# An antibody against an ArnR1-like winged helix domain

The binder covers several helices, a pair of strands and the adjoining loops of an ArnR1-like winged helix-turn-helix domain from a Thermoproteota archaeon. This surface mixes arginines and glutamates with small hydrophobic patches. Every reported effect rests on a model of the interface, so structures and outcomes alike are computed, not measured.

Target: MYALSTRSKRTRYEVYADLLNTIRMEGGCTITRASYGARIPVDRANRFLHELIRVGLVRVEEKDGSRIYKVTIRGIEFLELFSRLKKLLGEPLGYMER

Starting antibody Fv: VH: EVQLQQSGAELVKPGASVKLSCTASGFSIRFHAMHWVKQRPEQGLEWIGRIYPGDGDIKYDPKFQGKATITADTSSNTAYLQLSSLTSEDTAVYYCARGYPFDYWGQGTTLTVSS VL: DIVLTQSQKFMSTSVGDRVSVTCKASQNVNFFLAWYQQKPGQSPKALIYSASSRYSGVPDRFTGSGSGTDFTLTISNVQSEDLAEYFCQQDSRTPWTFGGGTKLEIK

Computed backbone of the complex, before any changes:
Amino acid sequence: MYALSTRSKRTRYEVYADLLNTIRMEGGCTITRASYGARIPVDRANRFLHELIRVGLVRVEEKDGSRIYKVTIRGIEFLELFSRLKKLLGEPLGYMER
Amino acid sequence: EVQLQQSGAELVKPGASVKLSCTASGFSIRFHAMHWVKQRPEQGLEWIGRIYPGDGDIKYDPKFQGKATITADTSSNTAYLQLSSLTSEDTAVYYCARGYPFDYWGQGTTLTVSS
Amino acid sequence: DIVLTQSQKFMSTSVGDRVSVTCKASQNVNFFLAWYQQKPGQSPKALIYSASSRYSGVPDRFTGSGSGTDFTLTISNVQSEDLAEYFCQQDSRTPWTFGGGTKLEIK
């Protein structure tokens, strides 16, 4: 019942959260690092990141000419709201596996 | 609906300066990169630079350092391109655009530099 | 700077045909390549991002392919409204650069 692996199919919004968290924890990162951290192929990570950029949750910066992704203030807000939404839906806490 | 509305055509003399504008609707420029692109028939499309209006972070193509000044005003949701010391080489259509890569483009502003 | 070369400046075709527009990068751009359509008298319109991903509202007869240095935009079942100039653009490394364009004529 309690899935702890990436084998369970995530919703689009869960993948967004995993990408945003990965980028935030790295203080900004490349597509390859974001892909690895969110456990999705690079081409899919790029499609998701393109959407996150389009809606203003992620920004692209240039470091030594190369693309670096960073989370915007709106991306941080998404993570906070998503966490609160999961709590409101009665997500189990405490003694259960994380 | 996302739109980028640019200022009207300009006819200016060599040596002058001009300031072009790009006003966004359907989104806030605070959360996006706003770009400027130059188009000439023989030289094609050239990226000038971009601004993140939320924190004022600006990047230029080195070819346009000193020629172009990109600014923005988040309260009016408008990005600007100022071009200085105009020559005939500055005669072009100038576009503003949003994103990485550019998902929305303005309609373009024709600048003609003529004596 | 990364140079993008579209070797054919002009191409001529007929309604119903298949045509391919090529773009070659001077350096590896991975899959960070976009395609734009510019119809006469209009601003560019986004077609493809990330080499092969179509923007919403772009007909499926437009197909992007390739990675690294060699890229192709294929237009199948060409329609009269496809009369335009087609540009590739890389967003792998700054400055962002564009191909020289390919003008497609419809006979």

Binder residues are marked HC (heavy chain) or LC (light chain), and unmarked residues are the target's. Numbering runs sequentially along each chain. Each mutant is built from and compared with the reference, the best design so far.

## The binder's loops across the surface

What does HC D57->E/HC Y100->M/LC F32->K do? HC D57 pairs with R59, HC Y100 rests on V60 and hydrogen-bonds to E62, and LC F32 lies against I31 and R67.

Prediction: The mutant underperforms badly in silico, with no reliable pose. Losing aromatic rings or placing lysine beside R67 could be responsible.

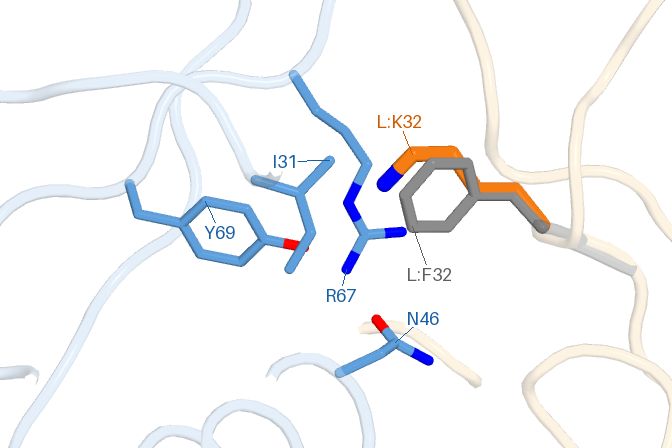
LC F32->K overlaid on the reference pose near I31, N46 and R67, with the old side chain gray, the new one orange and target residues blue. Dashes in these pictures mark polar contacts in a single prediction; a bond that most other predictions lack is treated as absent in the text.

How about HC F31->Q/LC T94->H? HC F31 leans on R74, while LC T94 touches E62 and forms a backbone hydrogen bond with G65.

Prediction: The pair is expected to be very harmful, and the model cannot place the binder confidently. Neither replacement can be singled out.

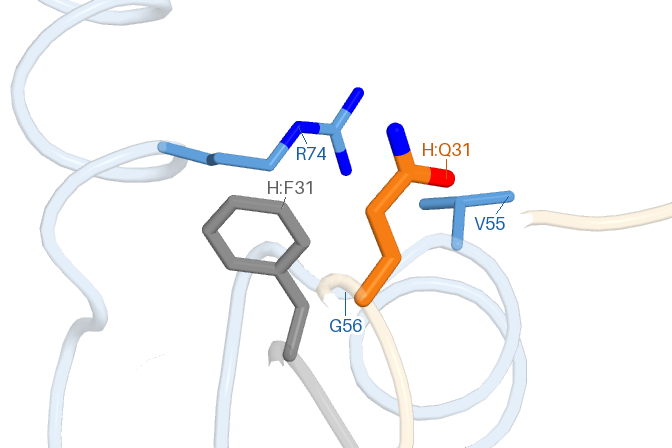
HC F31->Q beside V55, G56 and R74.

Does HC D103->G matter, given that this CDR-H3 aspartate only grazes R54?

Prediction: It is predicted to destabilize the complex severely, leaving no dependable pose. So faint a contact hardly explains this, but glycine may loosen the loop and removes a charge complementary to R54.

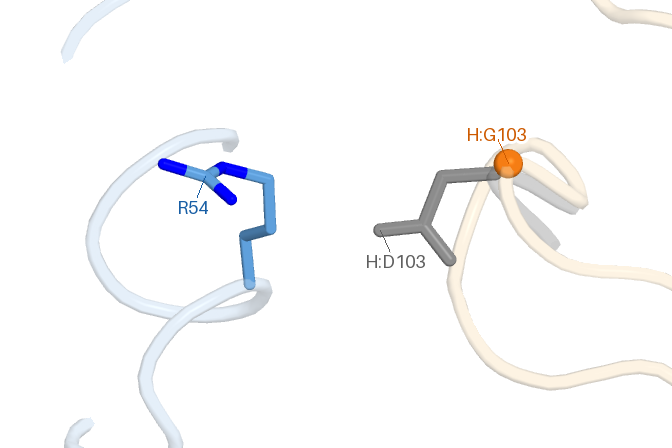
HC D103->G overlaid on the reference pose near R54.

What follows from HC R50->Y/LC R93->Y/LC T94->N? HC R50 forms a salt bridge with E62, LC R93 hydrogen-bonds to D64's backbone and S66, and LC T94 meets E62 and G65.

Prediction: In silico the mutant falls far behind, and its placement is uncertain. It may disturb too much of the polar network around E62.

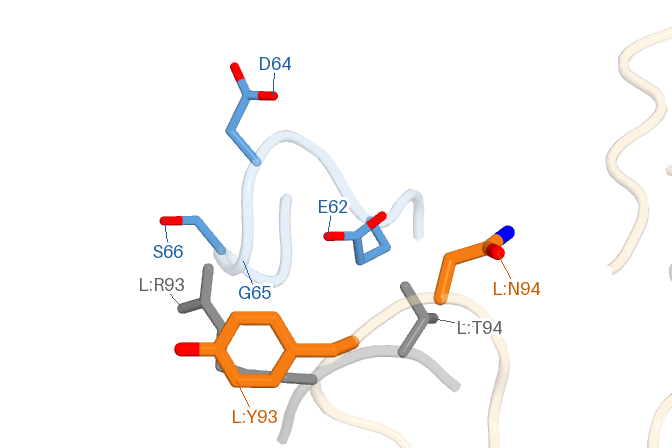
LC R93->Y/LC T94->N beside E62, D64, G65 and S66.

Can the light chain take LC S50->Y/LC R93->S/LC W96->A? The serine hydrogen-bonds to N46, the arginine holds the G65 loop, and the tryptophan covers E62.

Prediction: A large destabilization is computed, without a trustworthy pose. Crowding near N46 and lost support around E62 are both plausible causes.

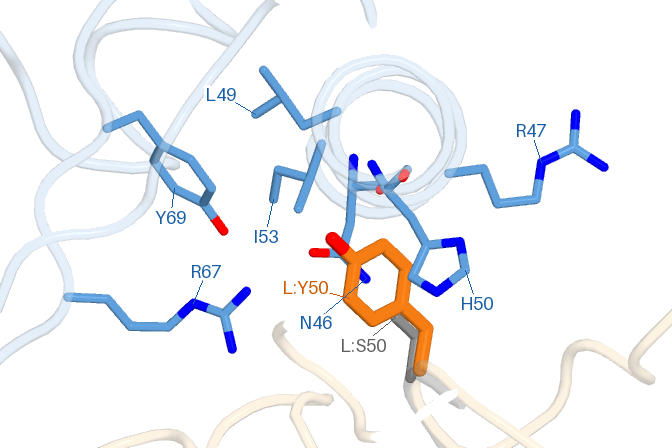
LC S50->Y overlaid on the reference pose near N46, R47 and H50.

What about HC F31->D/HC Y52->P? HC F31 contacts R74, while HC Y52 lies over R59 and V60 and hydrogen-bonds to V60's backbone.

Prediction: The mutant is modelled as very harmful and finds no convincing position. Both rings disappear, and proline could also distort CDR-H2.

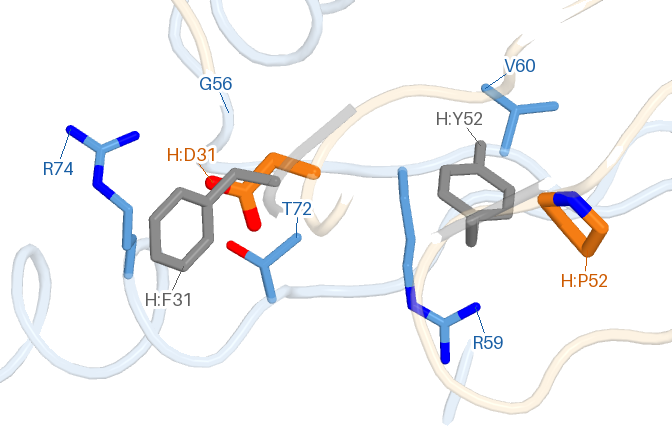
HC F31->D/HC Y52->P near R59, V60 and R74.

## The H50 helix and the neighbouring strands

Does LC Y49->N make a difference at a framework position that sits against H50?

Prediction: It is predicted to be highly harmful, with no settled pose. Asparagine probably offers too little surface to cover the histidine ring.

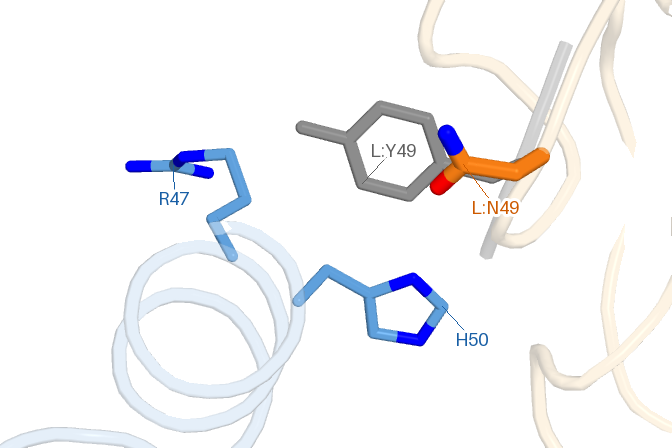
LC Y49->N beside R47 and H50.

How does HC Y52->E fare, putting an acid where tyrosine covers R59 and V60?

Prediction: It greatly underperforms in silico and cannot be positioned reliably. A possible attraction to R59 apparently cannot substitute for the tyrosine's ring and hydroxyl.

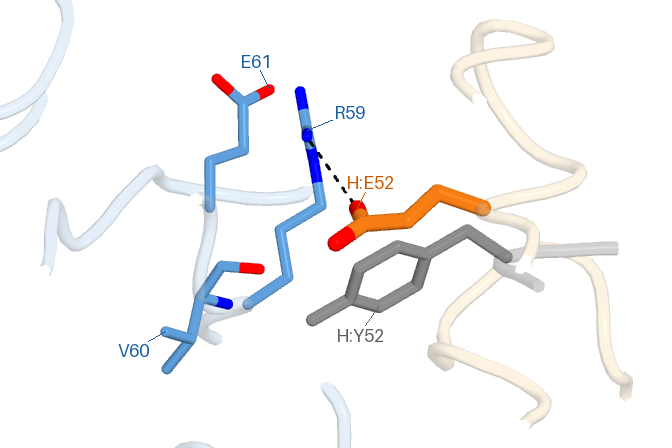
HC Y52->E beside R59, V60 and E61.

And LC Y55->F, where tyrosine both touches and hydrogen-bonds to H50?

Prediction: This replacement is predicted to be harmless but no improvement, so the reference stays. Phenylalanine still rests on H50, suggesting that the hydroxyl is dispensable.

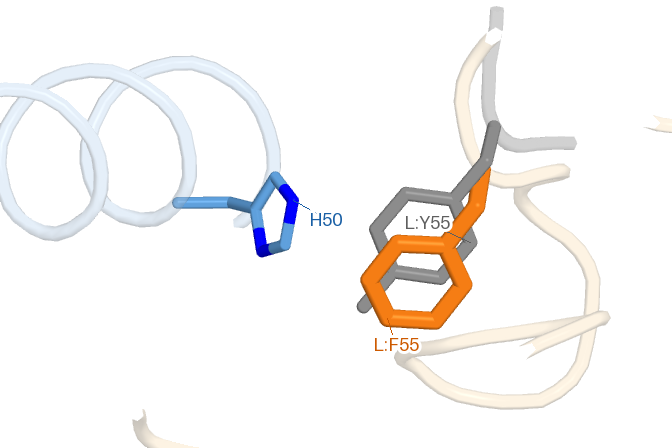
LC Y55->F beside H50.

What happens with LC F32->W, enlarging the ring that lies against I31 and R67?

Prediction: It is predicted to stabilize the complex and becomes the reference. Tryptophan keeps those contacts and reaches N46, probably filling the site better. HC Y100 gains packing on E62 and a backbone hydrogen bond to R67, while LC F31 leaves N46 and LC R93 loses its bonds to D64 and S66.

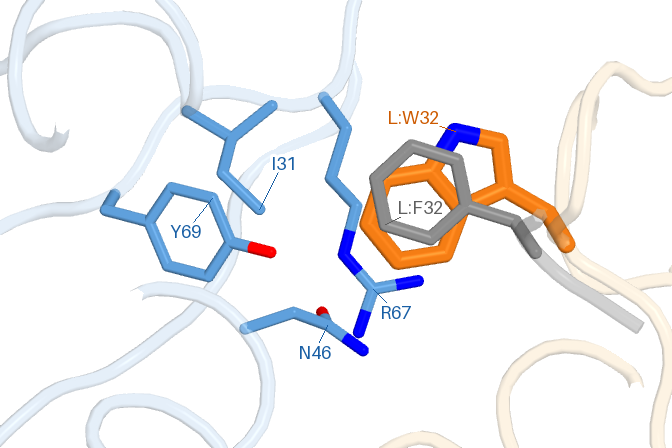
LC F32->W among I31, N46, R67 and Y69.

Does HC Y52->D suit the site where tyrosine holds R59 and V60?

Prediction: The mutant is far worse in silico. Aspartate scarcely reaches V60, and the salt bridges from HC R50 to E62 and HC D57 to R59 vanish. New hydrogen bonds from HC Y100 and LC T94 do not compensate, so HC Y52 seems to support its neighbours too.

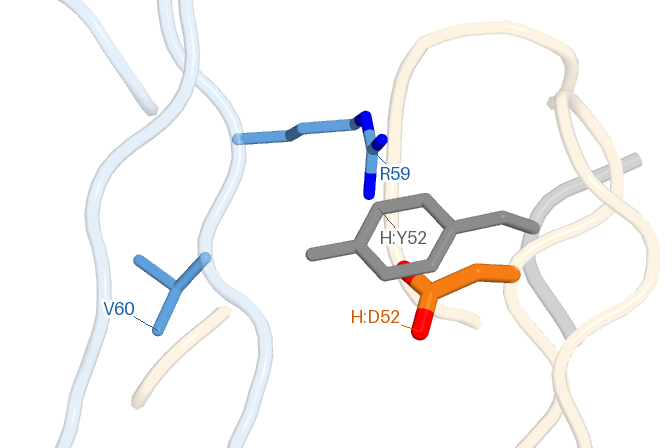
HC Y52->D beside R59 and V60.

What results from HC Y100->M/LC Y49->E? HC Y100 engages V60, E62 and R67, and LC Y49 touches H50.

Prediction: Together they are expected to destabilize the complex greatly. Methionine only brushes I53 and V60. Glutamate contacts and hydrogen-bonds to H50, but LC F55's predecessor-free position, still LC Y55 here, loses its packing there. Either missing ring could account for the drop.

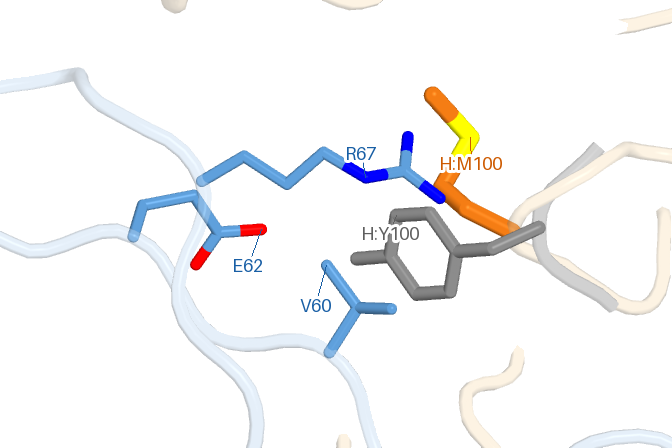
HC Y100->M near V60, E62 and R67.

## The R54 and R74 side, and neighbouring contacts

Is there a place for HC H32->E, where histidine hydrogen-bonds to R54's backbone?

Prediction: The change is predicted to be very harmful, and no credible pose emerges. A backbone carbonyl needs a hydrogen-bond donor, which may be why glutamate fits poorly despite the nearby arginine.

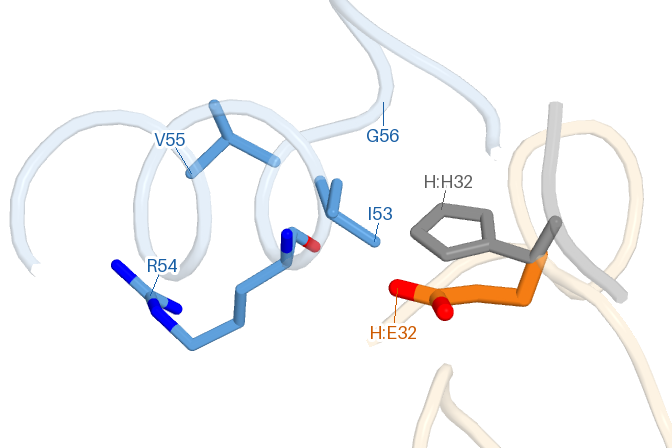
HC H32->E beside I53, R54, V55 and G56.

How does HC F31->Y/LC W96->K compare? In the reference, the phenylalanine lies on G56, I73 and R74, and the tryptophan on E62.

Prediction: It outperforms in silico, and both replacements are carried forward. Tyrosine keeps the same neighbours, while lysine forms a salt bridge with E62. That charge pairing is a plausible source of the gain, though it is not tested alone.

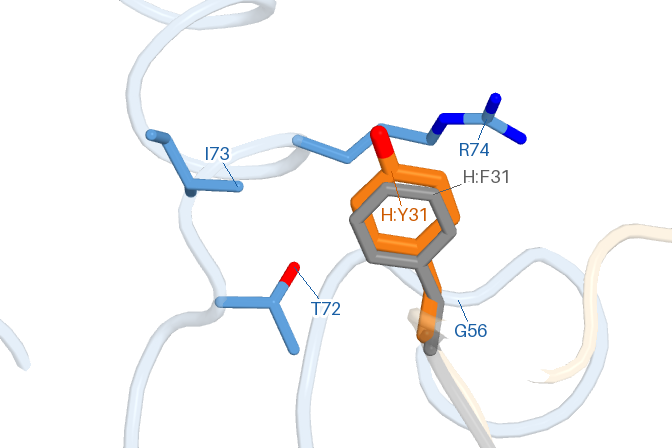
HC F31->Y beside G56, I73 and R74.

What of HC Y31->R/HC P101->R/HC D103->S? HC Y31 covers G56, I73 and R74, HC P101 skims H50, and HC D103 now forms a salt bridge with R54.

Prediction: The modelled effect is severely harmful, with the pose left in doubt. Adding arginines and removing an acid probably creates repulsion from this basic surface.

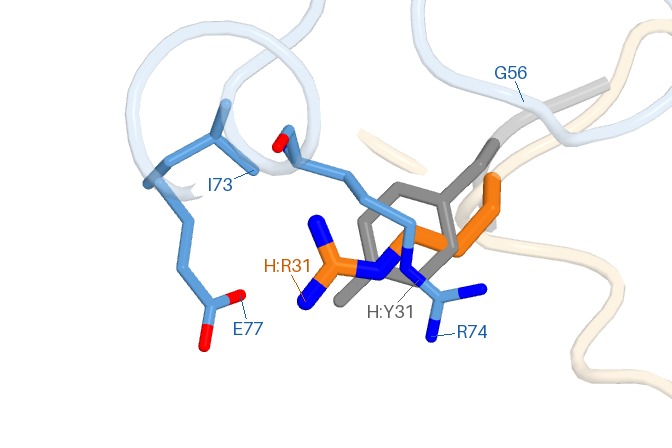
HC Y31->R overlaid on the reference pose near G56, I73 and R74.

Where does HC Y104->S/LC Y55->F/LC S92->L lead? HC Y104 lightly touches R54, LC Y55 rests on H50, and LC S92 just reaches E62.

Prediction: The combination is predicted to be helpful and becomes the reference. Serine makes no lasting contact, phenylalanine stays on H50, and leucine grazes E62, G65 and R67. These contacts do not explain the gain, although the earlier neutral result for LC Y55->F points toward the other replacements.

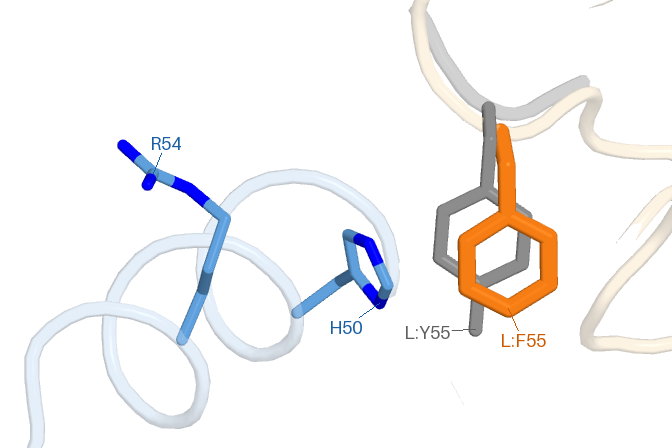
LC Y55->F beside H50 and R54.

What does HC Y31->F do, restoring the original ring over G56, I73 and R74?

Prediction: It performs about equally in silico, and the reference keeps tyrosine. Phenylalanine loses I73 but retains G56 and R74. The hydroxyl seems to add little, which hints that LC W96->K drove the earlier paired gain.

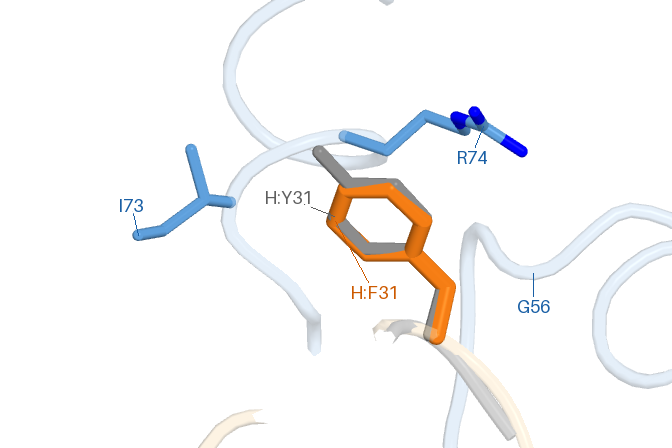
HC Y31->F beside G56, I73 and R74.

Does LC Y49->F alter how this framework ring performs against H50?

Prediction: It is modelled as harmless, with no gain, and is not adopted. The H50 contact persists. Given the result with asparagine, the ring appears to be what counts.

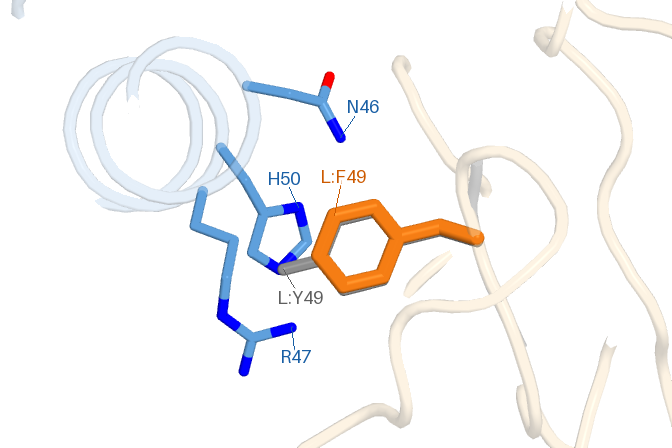
LC Y49->F beside N46, R47 and H50.

## The whole interface

The best design carries HC F31->Y/HC Y104->S/LC F32->W/LC Y55->F/LC S92->L/LC W96->K. It far outperforms the starting antibody in silico and has a confidently predicted interface.

Final sequence: VH: EVQLQQSGAELVKPGASVKLSCTASGFSIRYHAMHWVKQRPEQGLEWIGRIYPGDGDIKYDPKFQGKATITADTSSNTAYLQLSSLTSEDTAVYYCARGYPFDSWGQGTTLTVSS VL: DIVLTQSQKFMSTSVGDRVSVTCKASQNVNFWLAWYQQKPGQSPKALIYSASSRFSGVPDRFTGSGSGTDFTLTISNVQSEDLAEYFCQQDLRTPKTFGGGTKLEIK

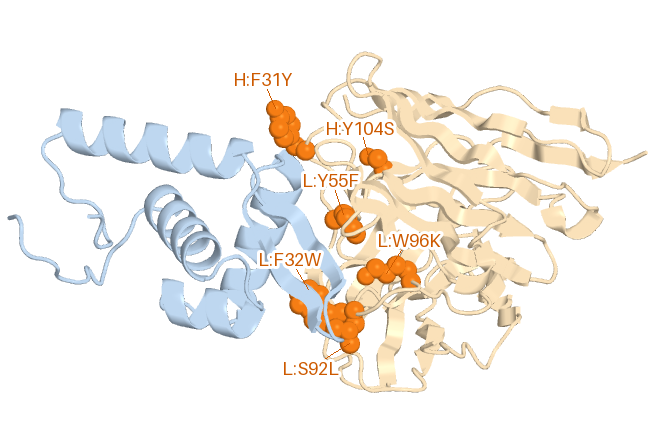
The final complex, with the target pale blue, the binder pale orange and side chains that differ from the start as orange spheres.

The predictions favor aromatic rings supported by complementary charges. HC Y52 suits R59 and V60, and tryptophan at LC 32 suits I31, N46 and R67. Either tyrosine or phenylalanine serves at LC 49 and LC 55 against H50, and at HC 31 against R74. HC Y100 spans V60 and E62, although it is only ever changed alongside other residues.

Among polar contacts, the models favor keeping HC H32 at R54's backbone and HC D103 near R54. The best design also sets HC R50 and LC K96 against E62, HC D55 and HC D57 against R59, and LC D91 against R67. The predictions argue against acids at HC 32 or HC 52, asparagine at LC 49, glycine at HC 103 and, less certainly, extra positive charge facing the target's arginines.